# A nanobody against an XRE family regulator

The target was an XRE family transcriptional regulator from Paenibacillus mucilaginosus, or possibly one domain of it.

Target sequence: MVGVKKAVIKKEVLLSEMKRKKVLSMKELASNTGISQSTLSLIMNGKRSPGSKVIGSMIAYFECSFERLFFYDTPLTKVNNK

Starting nanobody: QVQLQESGGGLVQAGGSLRLSCATSTHISSFLSVAWFRQAPGKEREFVAVLNVKLDGTDYANSVKNRFTISRDNAKNTVYLQMNSLKPEDTAVYYCAASDPFIDYEDPSQWENWGQGTQVTVSS

A model of the two together, with the target as the first chain:
């Protein structure tokens, strides 16, 4: 069984980067990044993984690395050799 | 898990001021938003003000802008709503609520932790 890597946003880092850019709400973040507020909400509550376009928009907006804002959460793969 | 207790409501004449308090049983986390909502008889609970603790970001309903101010005292684990230039239409039960900072904060259905409410009555 092979797990699919899913990007996960670092919420505390996101808040710190928003504070640095003087972005004071998720509504303002949505407006500034072009990511819909509903998409951001789903990502933040864990109901959707950020896709490449969301990741690219965030990295571009905050001028940071992927590793600053995101990590991959990959389930362990168990291989049965019988 | 956050317990909230409002206080400071009462009867006040139009043009007057009140300060509401929202105290928690635990410390206010920087990973938190706190809001005030209000509900008049026969009406739905409506958004009044929100504070994002980490960002120090605030927003207000248009009907209360420039009259109401949300603030906090971290040492007392308390969020305040200073209400100035009160009008009879501000009469309502005022509720504080707390949630993570990533919700659609104007939507009361997205808030999970509520206080019991405090009555504000503004006479003409």
């Amino acid at each position: 069984m092979v797990g699919v890597k899913k990007a996960v946003i670092k919420k505390e880092v996101l808040l710190s980067e928003m504070k640095r850019k003087k972005v004071l709400s998720m509504k303002e973040l949505a407006s500034n990044t072009g990511i819909s507020q509903s998409t951001l909400s789903l990502i933040m509550n864990g109901k959707r993984s950020p896709g490449s376009k969301v990741i690219g928009s965030m990295i571009a907006y905050f001028e940071c690395s992927f590793e600053r804002l995101f990590f991959y959460d990959t389930p362990l793969t168990k291989v049965n050799n019988k | 898990q956050v317990q909230l207790q409002e206080s400071g409501g009462g009867l006040v004449q139009a043009g007057g001021s009140l300060r509401l308090s929202c105290a928690t049983s635990t410390h206010i986390s920087s990973f938190l938003s706190v809001a005030w909502f209000r509900q008049a008889p026969g009406k739905e609970r409506e958004f009044v003000a929100v504070l994002n603790v980490k960002l120090d970001g605030t927003d207000y309903a248009n009907s209360v802008k420039n009259r109401f101010t949300i603030s906090r005292d971290n040492a007392k684990n308390t969020v305040y709503l200073q209400m100035n230039s009160l009008k009879p239409e501000d009469t309502a039960v005022y509720y504080c609520a707390a949630s993570d900072p990533f919700i659609d904060y104007e939507d009361p259905s997205q808030w999970e932790n509520w206080g019991q409410g405090t009555q504000v009555t503004v006479s003409s």

Residues are numbered sequentially along each chain, not by an antibody scheme. All structures and effects on binding described here were computed, and none was measured in a laboratory.

The site was a hydrophobic patch formed by target L15, M18, L24, M26 and M44, bordered by lysines. In the binder's CDR1, F31 rested against target K11, E12 and L15. In CDR2, L55 lay among target L15, M18, K19 and L24, while K54 touched L15 and made a backbone hydrogen bond to K19. In CDR3, P101 met target L15, F102 covered K11, L15, M26 and M44, and E106 formed a salt bridge with K27. Each step applied mutations to the best design so far and was judged against it.

## The three loops around target L15

The first step, N52->H + P101->D + S109->D, lowered predicted affinity and was not kept. In CDR3, D101 traded the proline's contact with target L15 for a salt bridge to K11, while position 109 stayed out of contact. In CDR2, H52 grazed target S25 as well as L24, and D56 paired with target K19. Binder F31, however, lost its packing, which the new ion pairs may not have repaid.

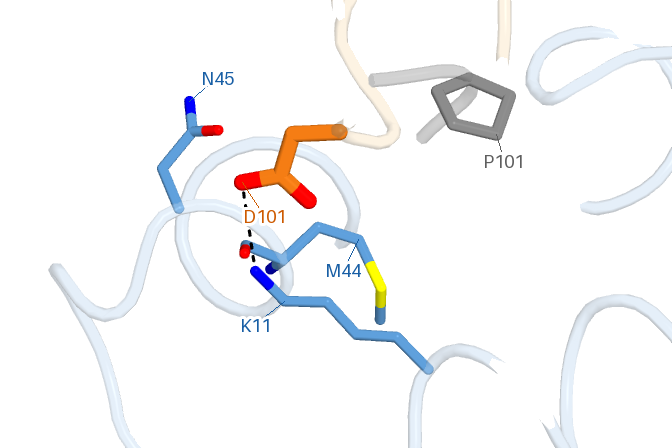
P101->D near target K11, M44 and N45, with the old binder laid onto the new pose, the old side chain gray, the new one orange and target residues blue. These views use one predicted model apiece and draw its polar contacts as dashes; the text goes by what most predictions agree on, which may be fewer bonds.

With F31->L + G57->N + E106->S, predicted binding was greatly reduced. The mutations removed the CDR1 ring beside target L15, added a CDR2 side chain next to target L24, and took away the charge that paired with target K27. Any of these could have mattered, since the variant could not be placed reliably on the target.

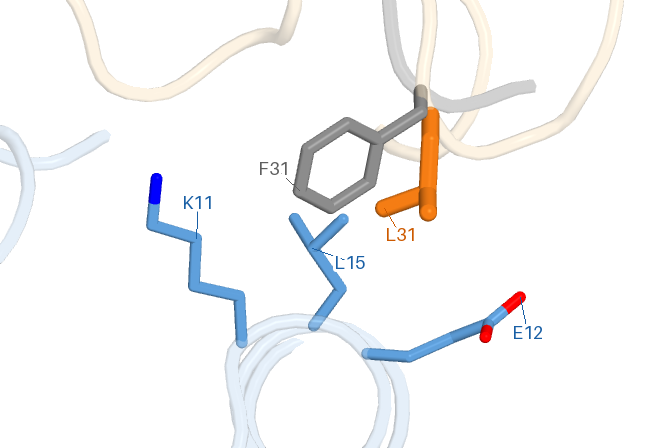
F31->L beside target K11, E12 and L15.

K54->R + L55->W + D104->A was computed to be strongly unfavorable, and gave no dependable structure of the complex. Binder D104 had only brushed target Q37, whereas K54 and L55 had held CDR2 against target L15 and K19. An indole too bulky for the leucine's place is one plausible cause.

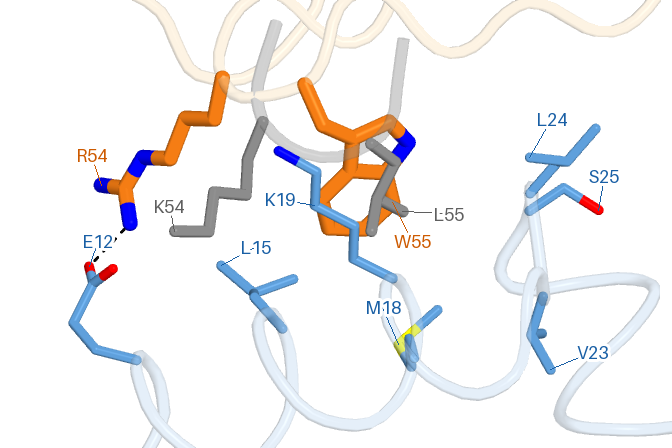
L55->W and K54->R with target E12, L15, M18, K19 and L24.

## CDR3 and the surface around target M26

The modelled interface improved with F102->Y + D104->Q, which became the best design so far. Y102 retained the phenylalanine's contacts with target M26 and M44 but left K11 and L15. Q104 formed a hydrogen bond to target S41, perhaps because its longer, neutral side chain reached further than aspartate. Binder I103 settled against target M26 and K27, and L55 reached target S25, although F31 lost its packing. The gain belonged to the pair, as neither mutation was tried alone.

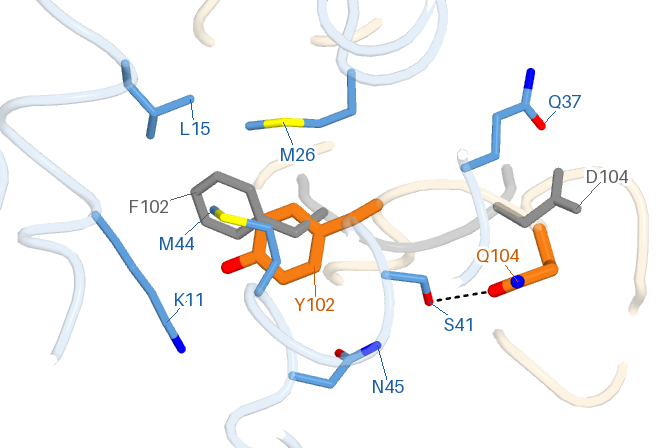
F102->Y and D104->Q with target K11, L15, M26, Q37, S41 and M44.

Predicted affinity was much lower after Y102->I + Y105->W. Of these two CDR3 tyrosines, Y102 had covered target M26 and M44, and Y105 had lain along target K27 and hydrogen-bonded to it. The new contacts were too uncertain to read, but a short, branched isoleucine may be a poor substitute for a flat ring against methionines.

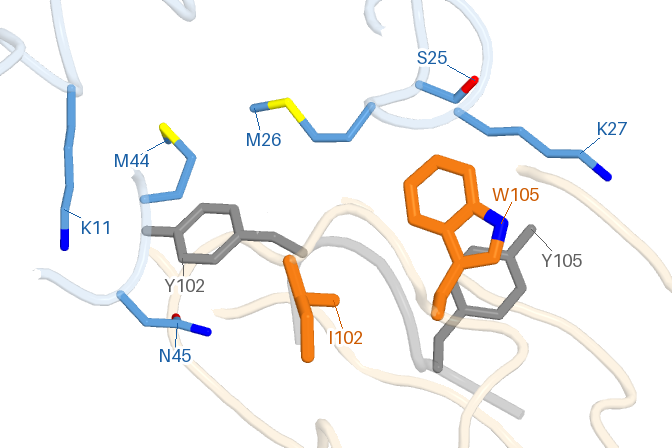
Y105->W and Y102->I near target M26, K27 and M44.

G57->Y + Y102->K + Y105->F was expected to hurt severely, and no credible binding mode emerged. Binder G57 had shared a backbone-to-backbone hydrogen bond with target L24, a close approach that a large ring could obstruct. Lysine also put a charge at the position facing the target methionines, and F105 lacked the hydroxyl available to bond with target K27.

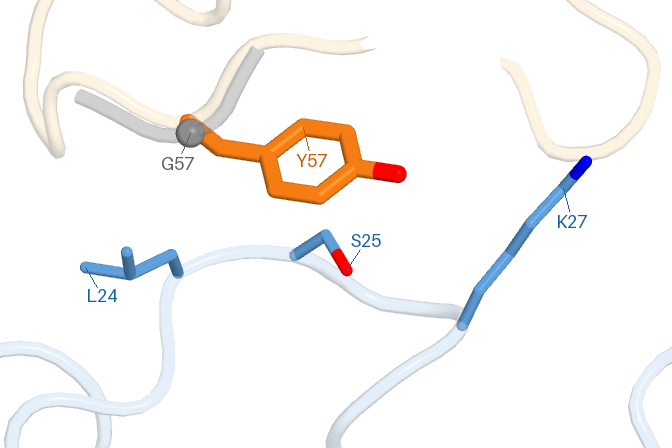
G57->Y overlaid on the earlier pose, beside target L24, S25 and K27.

S30->D + Y102->F + Q104->D reduced predicted binding. With the starting CDR3 restored, F102 again reached target K11 and L15, and F31 returned to target E12 and L15. The hydrogen bond to target S41 disappeared, as did the packing of binder I103 against target M26 and K27. D30, in CDR1, merely skimmed target L15. This supported the Y102 and Q104 pair, though D30 may have had its own effect.

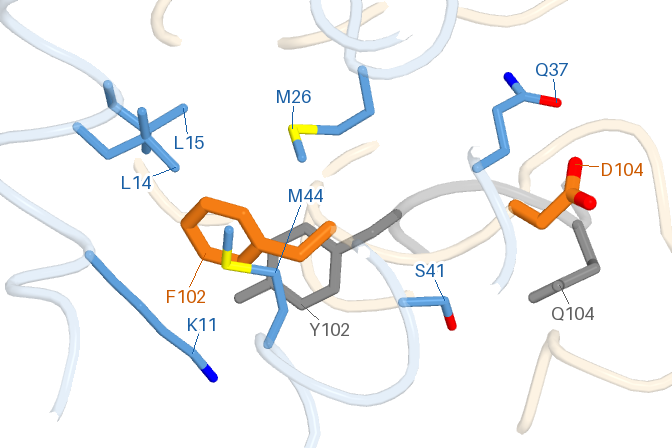
Y102->F and Q104->D among target K11, L15, M26, Q37, S41 and M44.

## The loop at target L24 and neighboring K27

On its own, N52->H made predicted affinity much lower. The CDR2 asparagine had scarcely reached target L24, whereas histidine rested against target S25, and binder L32 gained a contact with target L15. These added contacts did not explain the loss.

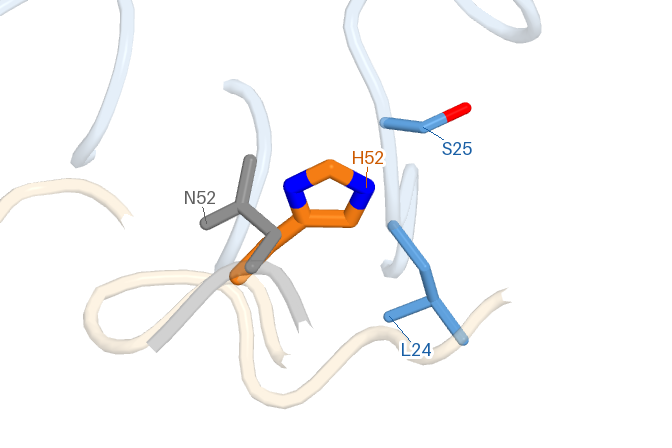
N52->H next to target L24 and S25.

The modelled interface deteriorated sharply with L32->R + L55->N + G57->I, leaving the binder's position unresolved. L55 had nestled against target L15, M18, L24 and S25, a largely nonpolar surface likely to suit asparagine poorly. Isoleucine may also have disturbed the backbone bond from G57 to target L24, while arginine added charge where L32 had lightly touched target L15.

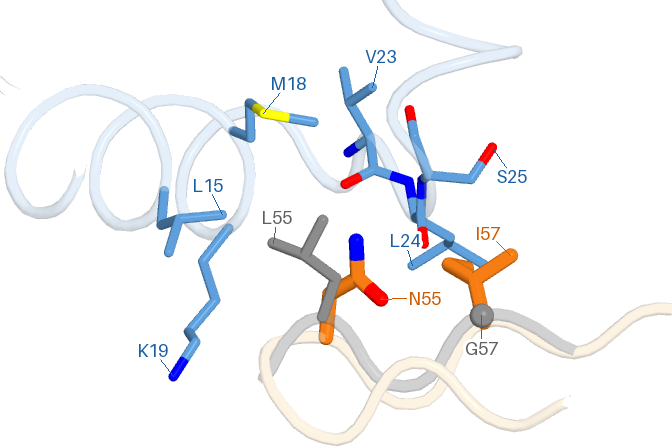
L55->N and G57->I overlaid on the earlier pose, with target L15, M18, L24 and S25.

For L32->I + E106->A, predicted binding was again greatly reduced, with no trustworthy geometry. The CDR1 change was conservative and involved only a marginal contact with target L15. Losing the salt bridge from E106 to target K27 therefore seemed the likelier cause, although the step did not separate the two.

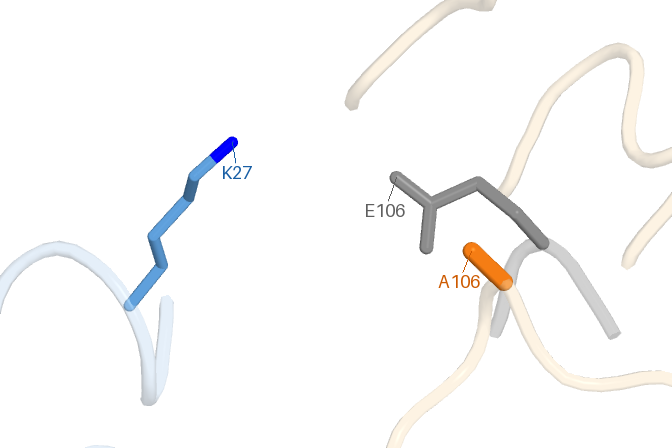
E106->A opposite target K27.

L55->I + Y102->F was computed to be highly unfavorable. I55 kept target L15, M18 and L24 but exchanged S25 for K19, and F102 added target K11 and L15 to its methionine contacts. The binder shifted, bringing Q104 against target Q37 and Y105 against target S25, while I103 came away from target M26, K27 and Q37. Two chemically mild changes had thus rearranged the fit well beyond their own positions.

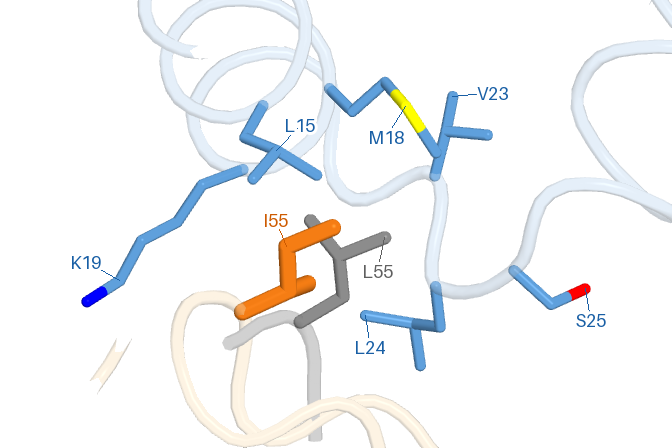
L55->I amid target L15, M18, K19, L24 and S25.

Much lower predicted affinity followed L55->W + E106->I, and the complex could not be modelled with confidence. The step enlarged the side chain lying against target L15, M18 and L24 and removed the acidic partner of target K27. Both changes echoed earlier losses, but their shares here were unknown.

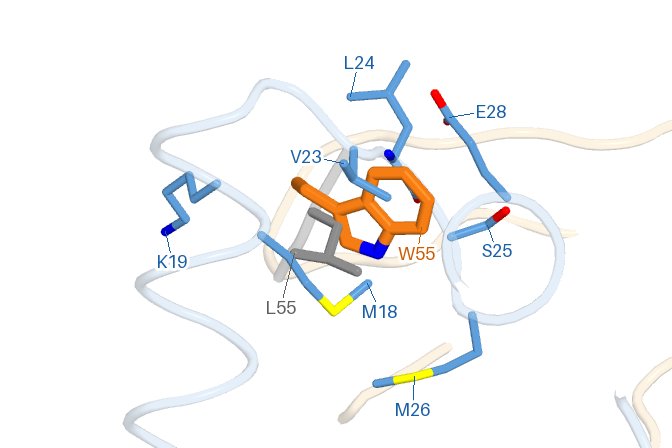
L55->W overlaid on the earlier pose, near target M18, K19, L24 and M26.

## The helix from target Q37 to N45

The single mutation P101->L raised predicted affinity and was carried forward. The proline had by then no steady contact, whereas leucine lay against target N45. Its neighbor Y102 gained packing against target S41 and a backbone hydrogen bond to N45, and binder D59 paired with target K27. In exchange, L55 left target S25 and I103 left target M26 and K27. Leucine's reach, or release from proline's rigid backbone, may have let CDR3 settle along this helix.

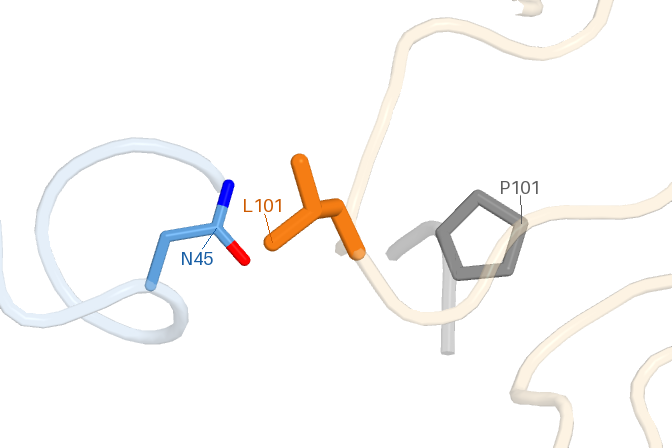
P101->L beside target N45.

N52->H + Y105->E + W111->Y improved predicted binding, giving a new best design so far. Where Y105 had leaned on target K27, E105 hydrogen-bonded to target Q37, whose amide is a natural partner for a carboxylate. Binder I103 added a backbone hydrogen bond to the same residue. H52 and L55 both met target S25, D59 lost its salt bridge, and position 111 remained out of contact. Because histidine alone had been strongly unfavorable earlier, the gain may have come from E105 or depended on the altered CDR3.

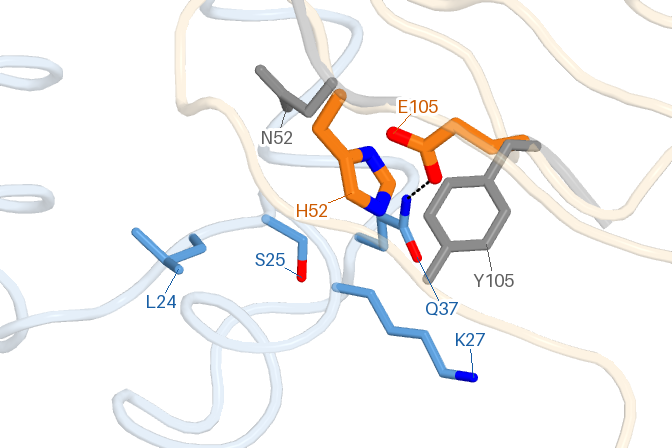
Y105->E and N52->H with target L24, S25, K27 and Q37.

G57->N + Y102->L + I103->S was expected to hurt greatly, and yielded no reliable placement. Y102 had spanned target M26, S41, M44 and N45, a surface that leucine probably could not cover. I103 had bonded to target Q37 through a backbone interaction that serine could in principle preserve, and G57 had sat at the edge of target L24, where a side chain might interfere.

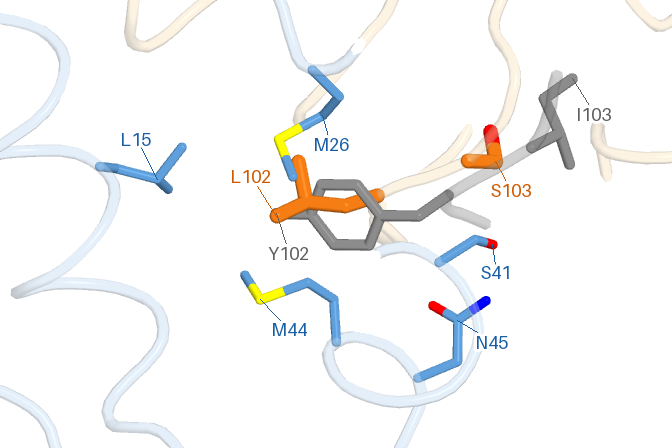
Y102->L and I103->S near target M26, S41, M44 and N45.

With L101->R + Y102->F + E105->Y, the modelled interface deteriorated markedly. R101 hardly reached target N45, and F102 kept most of the tyrosine's contacts but lost target S41. Y105 returned to target K27, and the hydrogen bonds from positions 103 and 105 to target Q37 vanished. A new salt bridge from binder D56 to target K19 apparently could not offset the looser hold on the helix.

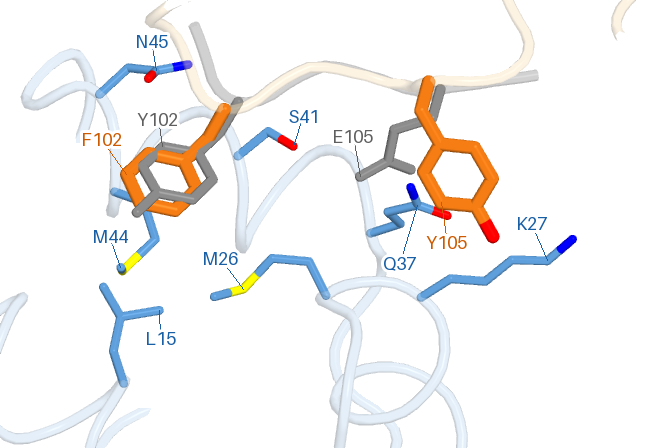
Y102->F and E105->Y with target M26, K27, Q37, S41, M44 and N45.

## CDR2 and the hydrophobic patch

Predicted affinity was far lower for G57->L + I103->V + Q104->P. Glycine had only grazed target L24, but L57 occupied target L15, M18 and M26 in a shifted pose, with L55 reaching target M44. P104 touched target S41 as well as Q37, while V103 made no lasting contact. H52 lost target S25, and K54 lost both target L15 and a salt bridge to E12. The added leucine may have competed for the patch and pulled the loops out of register.

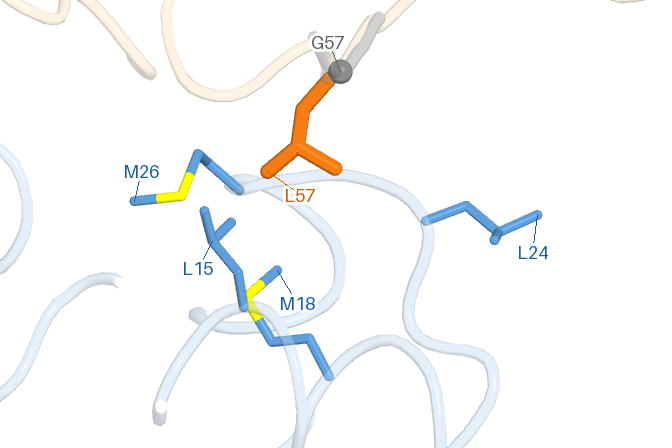
G57->L with target L15, M18, L24 and M26, the old binder laid onto the new pose.

H52->Y + L55->F + G57->M was computed to be very unfavorable. It enlarged three CDR2 residues that had faced target L24 and S25, including the leucine seated against target L15, M18 and K19. Crowding is a reasonable inference, but no well-defined complex was available to confirm it.

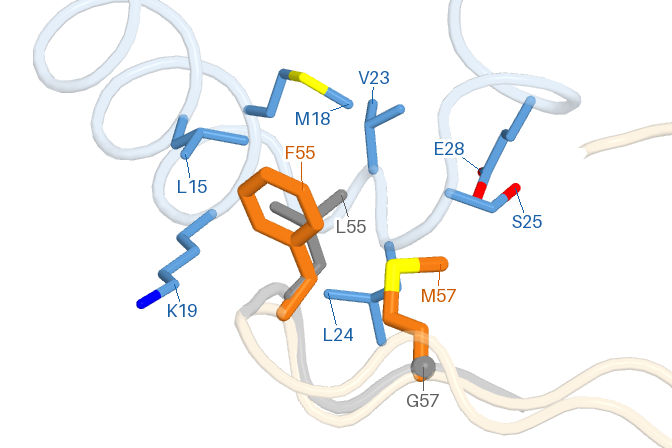
L55->F and G57->M overlaid on the earlier pose, with target L15, M18, K19, L24 and S25.

## The interface as a whole

The best design overall carried N52->H + P101->L + F102->Y + D104->Q + Y105->E + W111->Y. Its predicted binding was greatly improved over the start, and its interface was modelled with confidence.

Final nanobody: QVQLQESGGGLVQAGGSLRLSCATSTHISSFLSVAWFRQAPGKEREFVAVLHVKLDGTDYANSVKNRFTISRDNAKNTVYLQMNSLKPEDTAVYYCAASDLYIQEEDPSQYENWGQGTQVTVSS

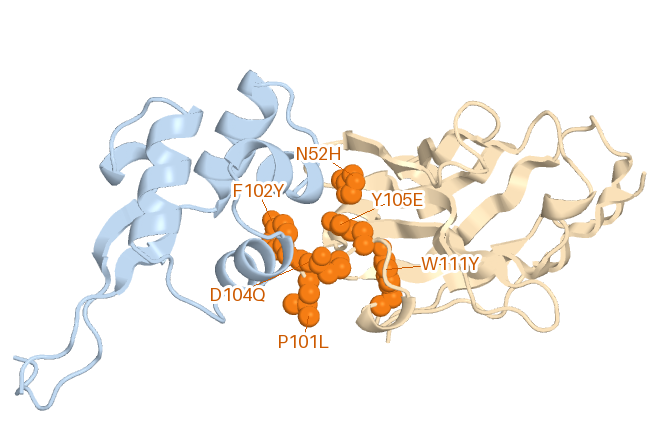
The final complex, with the target pale blue, the binder pale orange and side chains that differ from the start as orange spheres.

In CDR2, the predictions favored leucine at 55 against target L15, M18, K19, L24 and S25, lysine at 54 beside target E12, and glycine at 57. Every variant that replaced L55 or G57 fared far worse, though always with other mutations present. Histidine at 52 was acceptable only in the later combination.

In CDR3, they favored leucine at 101 against target N45, the only gain traced to a single mutation, and tyrosine at 102 across target M26, S41, M44 and N45. I103, Q104 and E105 gathered around target Q37, and acidic E106 paired with target K27.

The predictions argued against extra bulk at binder positions 55 and 57, charge at 101, a nonaromatic residue at 102 and loss of the acid at 106. They favored a compact CDR2 on the hydrophobic patch, together with a CDR3 that packed and hydrogen-bonded along the adjacent helix.